Side-chain changes in a minibinder against an SseB N-terminal domain protein

A phenylalanine on a helix, beside a strand and glycine-rich loops, marks this site on the target, an SseB N-terminal domain-containing protein from Phycisphaerae. Nothing here is measured in a laboratory: every structure is modelled, and every effect is judged by computation.

Target: MSQASDFDELVERSRMIANKLGEQALWKAAVSLESWYFLGAGPEGDEAPAIGSLEGKPFVLVFTDQDRASDFGRRQNMRRSDARGASRSAEEMDPLVMNMDLPDAIDYMRQLKDAGVEGALFNSGAYAFQSSLIELIDRYERASRG

Starting binder, 63 residues: SRPRVMPESGLEEALRRAEGVYAYVDFEGKLVIYARNAEGDLYIFVVPDSPEVRRLLREWEAQ

Folding the sequences together gives this model.
Amino acid sequence: MSQASDFDELVERSRMIANKLGEQALWKAAVSLESWYFLGAGPEGDEAPAIGSLEGKPFVLVFTDQDRASDFGRRQNMRRSDARGASRSAEEMDPLVMNMDLPDAIDYMRQLKDAGVEGALFNSGAYAFQSSLIELIDRYERASRG
Amino acid sequence: SRPRVMPESGLEEALRRAEGVYAYVDFEGKLVIYARNAEGDLYIFVVPDSPEVRRLLREWEAQ
């Protein structure tokens, strides 16, 4: 299995011993990616990364690769829309997947923190992992600056 | 434009001003609503999926 791209295994390892090293390896892998993926929500031409509720608080949905984002969007019926926000035809059922390199994604996370978003939920599903935006930004900044 | 997460009490006003509205049900069964106005502001609501909210969305769509 791939060391950097097997996030489900990293999550499982972080759970097995509930220790600092497993969690550190997981987050090191996440902030070492070139890009993060998001589901686009909103009227055509003004899409923004999708938000979900986790325990009553708003979290931005983040995915470590495009297929995870696309699969989740299809399961949630997050269809592409027109400029009024109405769903397009059945032939356009695929969700909009947005890609940001990490510096741009982190800049967006700073905006979301100021906008009232609590955290980021990565890879929503059985192997999801999460962080507050404050901690996530801090993890990236430490990793990028040495 | 900067997104803003708004309380449910602001939803009706945001919809009144909206030029585009996109909504979906999230994994906890909440309605997530994105409303964009003519000035380019984007307001995001995460609210219970209730008949009242659904009525407001239908009223906006019928305009």
């Amino acid at each position: 299995m791939s060391q950097a791209s097997d996030f489900d295994e990293l999550v499982e390892r972080s759970r097995m011993i509930a220790n600092k090293l497993g969690e550190q390896a997981l987050w090191k892998a996440a902030v070492s990616l070139e890009s993060w993926y998001f589901l686009g929500a909103g009227p055509e031409g003004d899409e923004a990364p999708a938000i979900g509720s986790l325990e009553g608080k708003p979290f931005v949905l983040v995915f470590t690769d495009q297929d995870r984002a696309s699969d989740f969007g299809r399961r949630q019926n997050m269809r592409r829309s027109d400029a009024r926000g109405a769903s397009r035809s059945a032939e356009e059922m695929d969700p909009l997947v947005m890609n940001m390199d990490l510096p741009d994604a982190i800049d967006y996370m700073r905006q979301l923190k100021d906008a009232g978003v609590e955290g980021a939920l990565f890879n929503s599903g059985a192997y999801a992992f999460q962080s507050s935006l404050i901690e996530l930004i801090d993890r990236y900044e430490r990793a990028s600056r040495g | 434009s900067r997104p803003r997460v708004m309380p449910e009490s602001g939803l009706e006003e945001a919809l009144r001003r909206a030029e585009g509205v996109y909504a979906y049900v999230d994994f906890e069964g909440k309605l997530v609503i994105y409303a964009r106005n003519a000035e380019g502001d984007l307001y995001i609501f995460v609210v219970p999926d209730s008949p009242e909210v659904r009525r407001l969305l239908r009223e906006w769509e019928a305009q």

Each mutant is made from and compared with the incumbent, the best design so far. Changed residues belong to the binder, and the partners they touch belong to the target.

Mutant 1. Asp26, on the binder's first strand, lies against Gly52 and hydrogen-bonds to the Ser53 backbone; helical Trp60 rests on Arg84. How do leucine in place of Asp26 and threonine in place of Trp60 affect the thermodynamic favourability of binding? Prediction: it falls sharply. The model cannot place the binder reliably, and either change could be responsible.

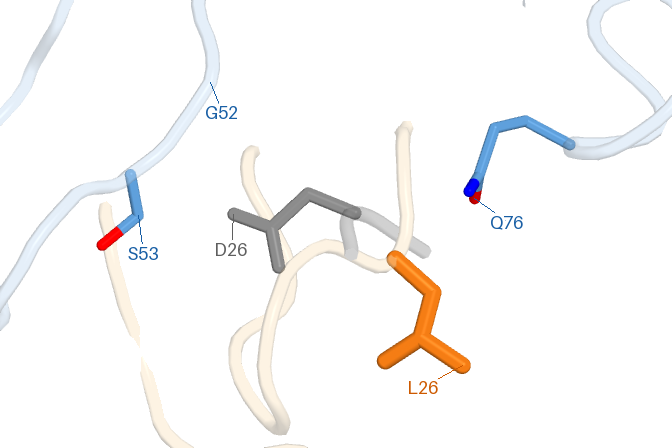
Leucine in place of Asp26 near target Gly52 and Ser53, with the old side chain gray, the new orange and target residues blue. Only one of the repeated predictions is pictured each time, with dashes for its possible hydrogen bonds; the text follows the consensus of the predictions, so the two can differ.

Mutant 2. Tyr34, on the second strand, covers Ala41 and Gly42 and hydrogen-bonds to the backbone of Pro49 and Ile51. How does leucine in place of Tyr34 change affinity? Prediction: it probably lowers it. Leucine keeps only Ala41, presumably because it lacks tyrosine's reach and hydroxyl.

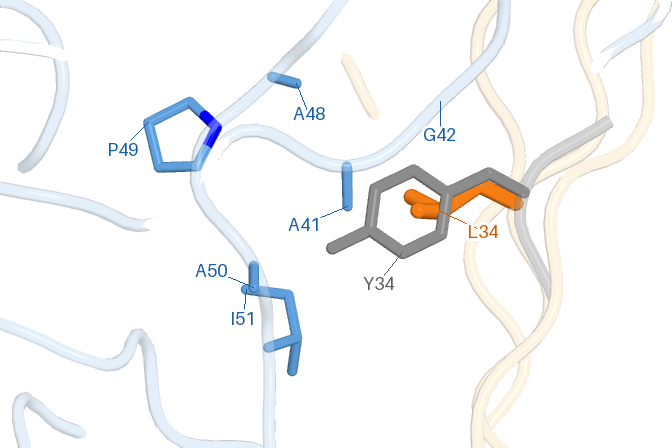
Leucine in place of Tyr34, with target Ala41, Gly42, Pro49 and Ile51.

Mutant 3. Loop residue Arg2 grazes Gln111 and Asp114, and Tyr34 has the partners just described. Is binding preserved with leucine in place of Arg2 and glutamine in place of Tyr34? Prediction: no, it is greatly reduced. Leucine meets Gln111; glutamine touches Ala41 and bonds to the Gly42 backbone. Losing tyrosine's bonds may matter, though the two changes are not separated.

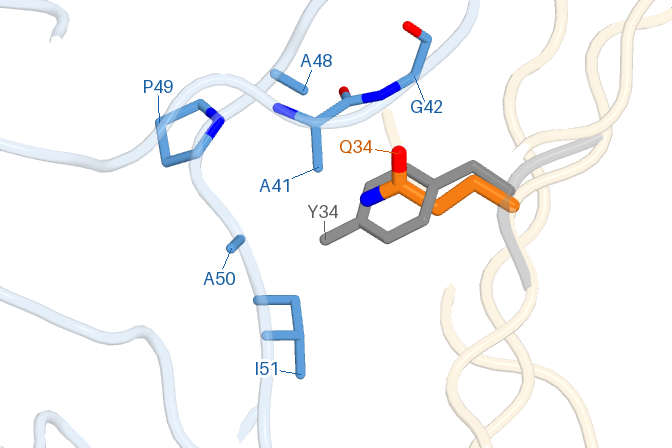
Glutamine in place of Tyr34, with target Ala41, Gly42, Pro49 and Ile51.

Mutant 4. Loop residue Glu28 lies along Ser53 and Leu54, hydrogen-bonding to Ser53 and the Glu55 backbone. How does alanine in place of Glu28 affect binding? Prediction: negatively. Alanine only brushes Ser53, and its methyl group cannot supply the carboxylate's hydrogen bonds, which likely explains the loss.

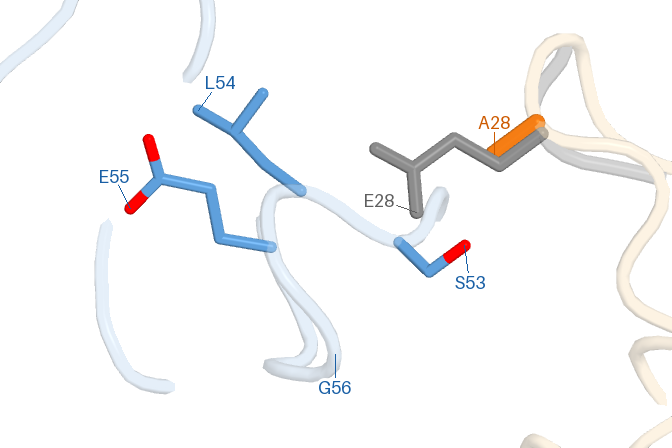
Alanine in place of Glu28, with target Ser53, Leu54 and Glu55.

Mutant 5. Loop residue Val5 makes a backbone-to-backbone hydrogen bond with Ala115. True or false: with arginine in place of Val5, the binder binds less well than the incumbent. Prediction: true, by a wide margin. No dependable complex emerges. A long, charged side chain may be unwelcome beside the target's nonpolar Ala115 and Val117.

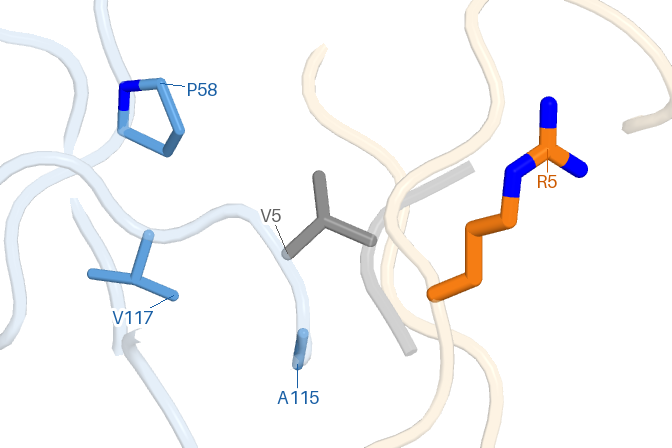
Arginine in place of Val5, laid onto the earlier design's pose, with target Pro58, Ala115 and Val117.

Mutant 6. Leu42, on the third strand, lightly touches Asp46 and Ala48. What does aspartate in place of Leu42 do to the favourability of binding? Prediction: it drops steeply. The new carboxylate sits near the target's Asp46, so charge repulsion is plausible. The binder's Val21 also loses its backbone bond to Arg84.

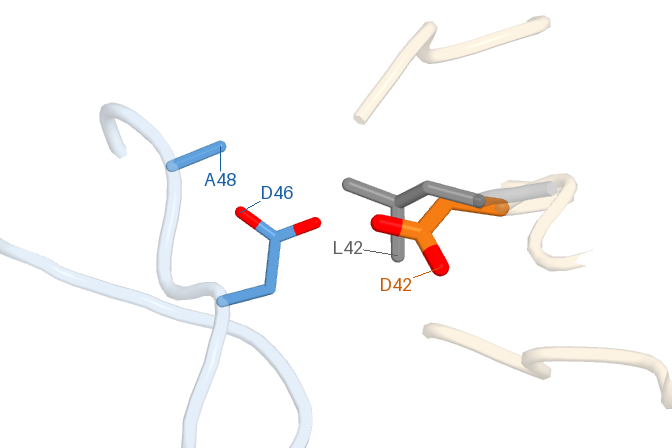
Aspartate in place of Leu42, with target Asp46 and Ala48.

Mutant 7. Val5 bonds to Ala115, while first-strand Tyr24 touches Met78 and hydrogen-bonds to the Ile51 backbone. How do isoleucine in place of Val5 and tryptophan in place of Tyr24 change affinity? Prediction: they probably raise it. Isoleucine packs against Ile51 and Val117, and tryptophan nestles among Ala50, Leu61, Phe72, Gln76 and Met78. Fuller nonpolar packing is the likely reason, though the credit cannot be divided. Both changes enter the incumbent.

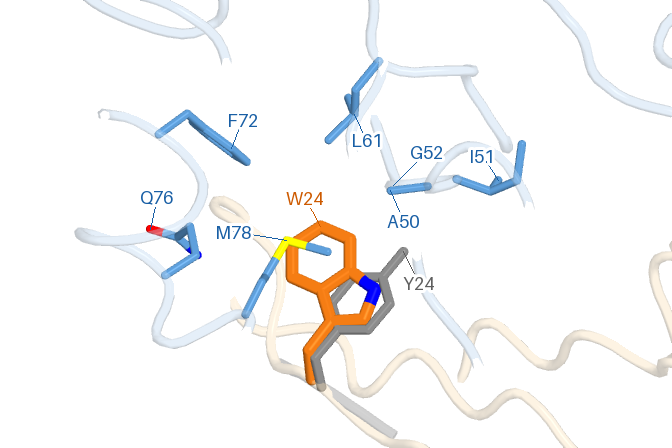
Tryptophan in place of Tyr24, with target Ala50, Leu61, Phe72, Gln76 and Met78.

Mutant 8. Third-strand Val46 has only slight contact with Ile51 and Ser53. Is binding preserved with asparagine in place of Val46? Prediction: no, it is reduced. Asparagine and the binder's Asp26 gain hydrogen bonds to Ser53, while Glu28 loses its own. Trading partners may not repay the loss of a residue well suited to a strand.

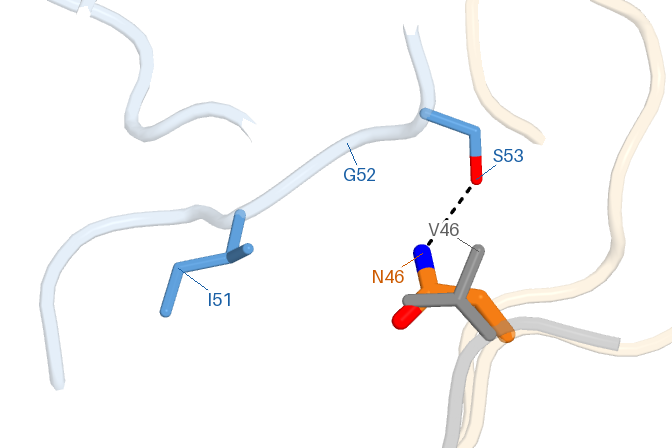
Asparagine in place of Val46, with target Ile51, Gly52 and Ser53.

Mutant 9. Tyr34 spans Ala41, Gly42, Pro49 and Ile51, and Leu42 skims Asp46 and Ala48. What is the effect on binding of phenylalanine in place of Tyr34 with glutamine in place of Leu42? Prediction: negative, strongly so. The binder's position becomes uncertain. The missing hydroxyl, the newly polar position 42, or both could be the cause.

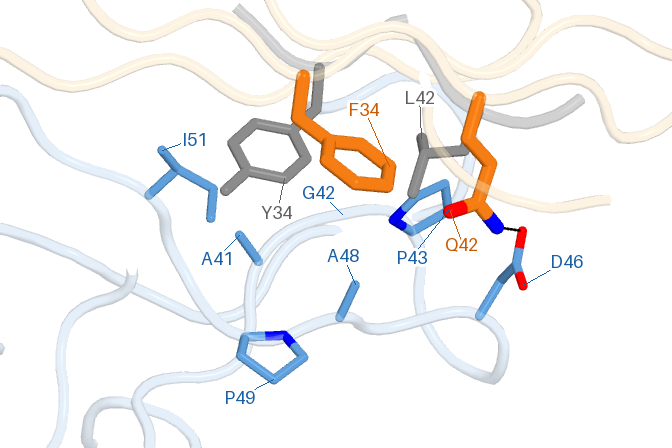
Phenylalanine in place of Tyr34 and glutamine in place of Leu42, with target Ala41, Gly42, Asp46 and Ile51.

Mutant 10. Leu42 sits at the fringe of Asp46 and Ala48. True or false: with glutamate in place of Leu42, the binder binds less well than the incumbent. Prediction: true, far less well. The model settles on no trustworthy arrangement. As with aspartate, a negative charge seems ill suited to this acidic target loop.

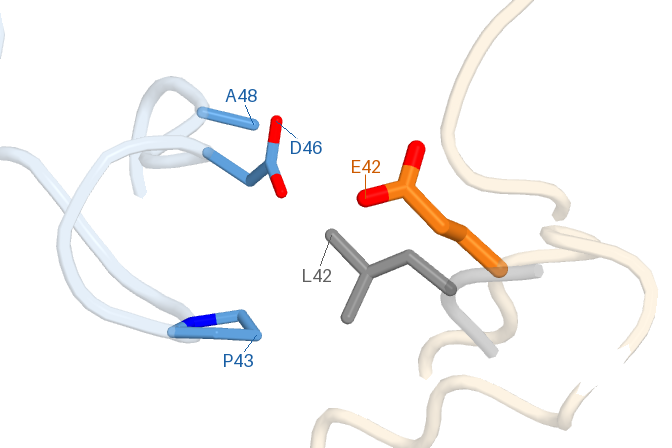
Glutamate in place of Leu42, with target Pro43, Asp46 and Ala48.

Mutant 11. First-strand Val21 bonds backbone to backbone with Arg84; second-strand Arg36 forms a salt bridge with Asp46 and bonds to the Ala83 backbone. How do alanine in place of Val21 and glutamine in place of Arg36 affect the favourability of binding? Prediction: it is about the same. Alanine keeps the backbone bond, and glutamine hydrogen-bonds to Asp46, perhaps standing in for the salt bridge. Neither change is kept.

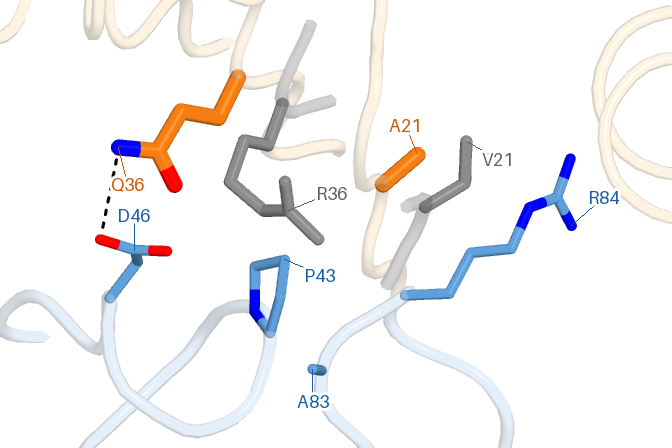
Glutamine in place of Arg36 and alanine in place of Val21, with target Asp46, Ala83 and Arg84.

Mutant 12. Ile5 lies against Ile51 and Val117. How does proline in place of Ile5 change affinity? Prediction: it probably lowers it greatly. Proline touches Ala115 instead. Its short ring likely cannot reach the same nonpolar patch, and it restricts the loop's backbone.

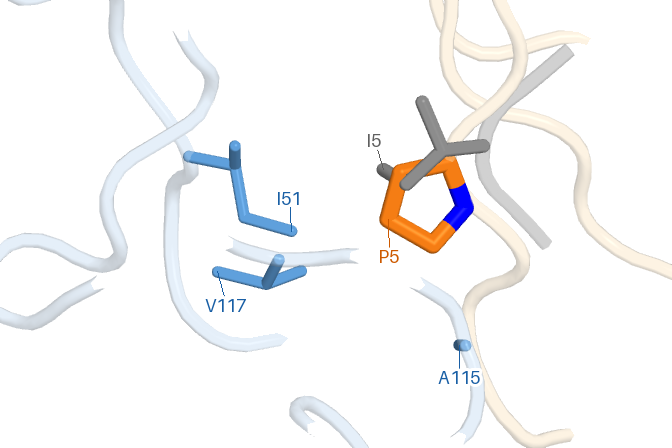
Proline in place of Ile5, with target Ile51, Ala115 and Val117.

Mutant 13. First-strand Glu19 brushes Ala83 and Arg84, and Tyr34 bonds to the Pro49 and Ile51 backbone. Is binding preserved with aspartate in place of Glu19 and histidine in place of Tyr34? Prediction: no, it is reduced. Aspartate keeps the same faint contacts. Histidine covers Ala41 and Gly42 but makes neither bond, so it is the likelier cause, though not tested alone.

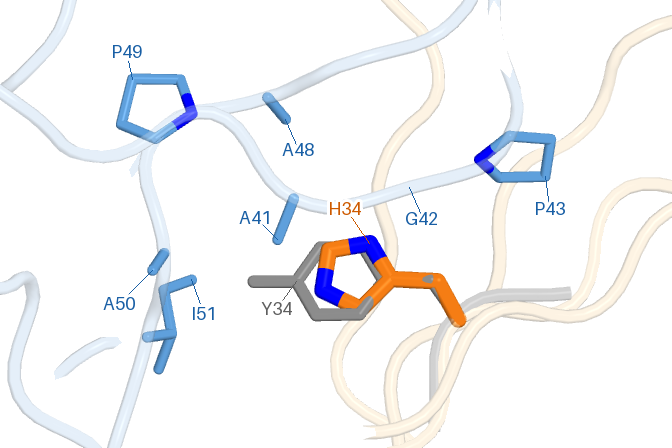
Histidine in place of Tyr34, with target Ala41, Gly42, Pro49 and Ile51.

Mutant 14. Loop residue Phe27 contacts Ser53, Phe72 and Leu121. How does leucine in place of Phe27 affect binding? Prediction: positively. Leucine rests on Phe72 and Ser124, and the binder's Asp26 adds a hydrogen bond to Ser53, although Tyr34 loses its bond to Pro49. The smaller side chain may fit better beside the binder's Trp24. This mutant becomes the incumbent.

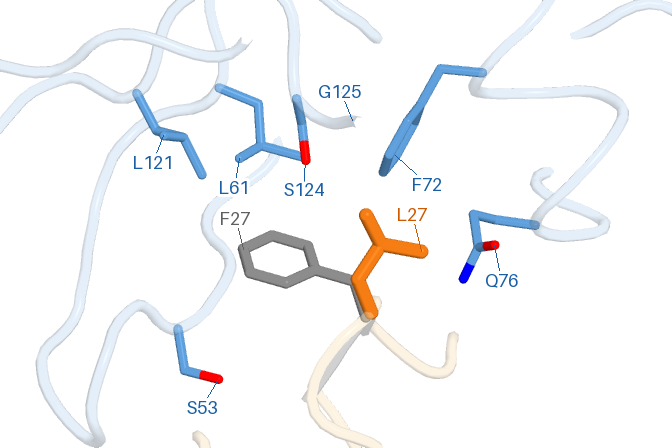
Leucine in place of Phe27, with target Ser53, Phe72, Leu121 and Ser124.

Mutant 15. Arg2 grazes Gln111, and Asp26 hydrogen-bonds to both the side chain and backbone of Ser53. True or false: with lysine in place of Arg2 and serine in place of Asp26, the binder binds less well than the incumbent. Prediction: true, by a long way. Lysine stays peripheral. Serine keeps only the bond to the backbone, and the binder's Leu27 and Glu28 lose packing. This points to position 26 without isolating it.

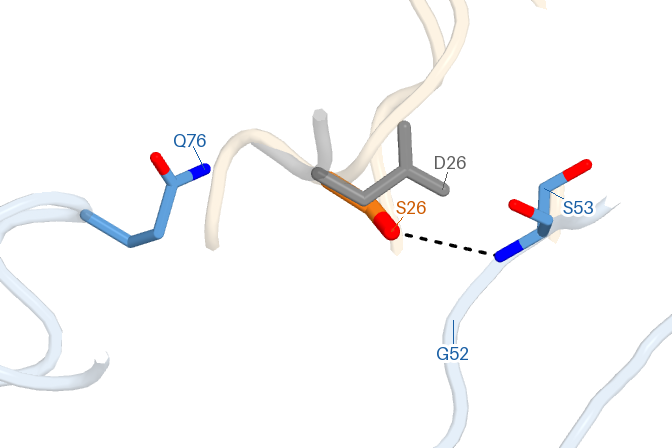
Serine in place of Asp26, with target Gly52, Ser53 and Gln76.

Mutant 16. Leu42 makes glancing contact with Pro43, Asp46 and Ala48. How does tryptophan in place of Leu42 affect the favourability of binding? Prediction: it goes down. Tryptophan presses on Gly42, Pro43 and Asp46, but the binder's Trp24 loses Ala50 and its Tyr34 loses Gly42. The added bulk may disturb those neighbouring contacts.

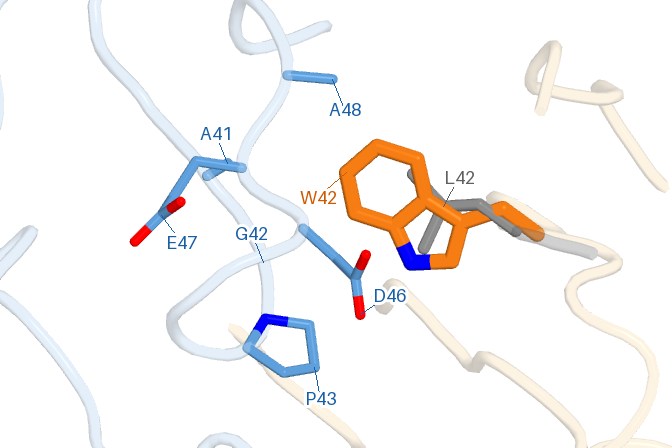
Tryptophan in place of Leu42, with target Gly42, Pro43 and Asp46.

The best design overall is mutant 14, carrying Ile5, Trp24 and Leu27. Its interface is modelled with confidence, and it is predicted to bind far better than the starting design.

Final binder: SRPRIMPESGLEEALRRAEGVYAWVDLEGKLVIYARNAEGDLYIFVVPDSPEVRRLLREWEAQ

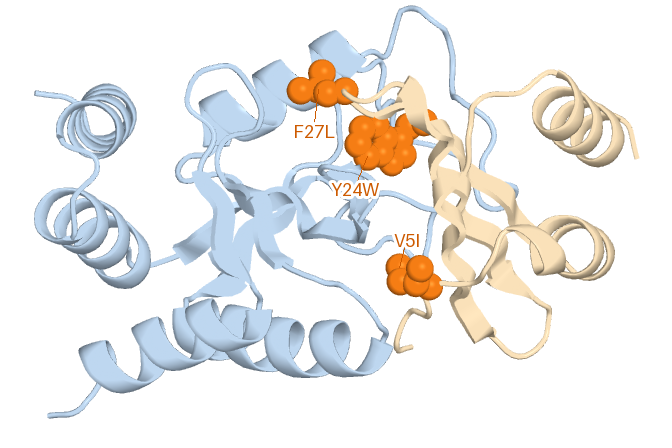
The final complex, with the target pale blue, the binder pale orange and side chains that differ from the start as orange spheres.

The predictions favor a binder that combines nonpolar packing with hydrogen bonds to the target's backbone. For packing, they favor tryptophan at binder position 24 among the target's Leu61, Phe72 and Met78, paired with isoleucine at 5 against Val117, and leucine at 27 against Phe72. For hydrogen bonds, they favor Asp26 and Glu28 facing the target's Ser53 region, and Tyr34 reaching Ile51; every mutant replacing one of these fares worse. The binder's Tyr22, Ile44 and Trp60 also contact the target, but none is tested alone, and position 36 appears to accept arginine or glutamine.

The predictions argue against arginine or proline at binder position 5 and asparagine at 46. At 42 they favor keeping leucine, despite its slight contact, and avoiding bulk or, above all, negative charge near the target's Asp46.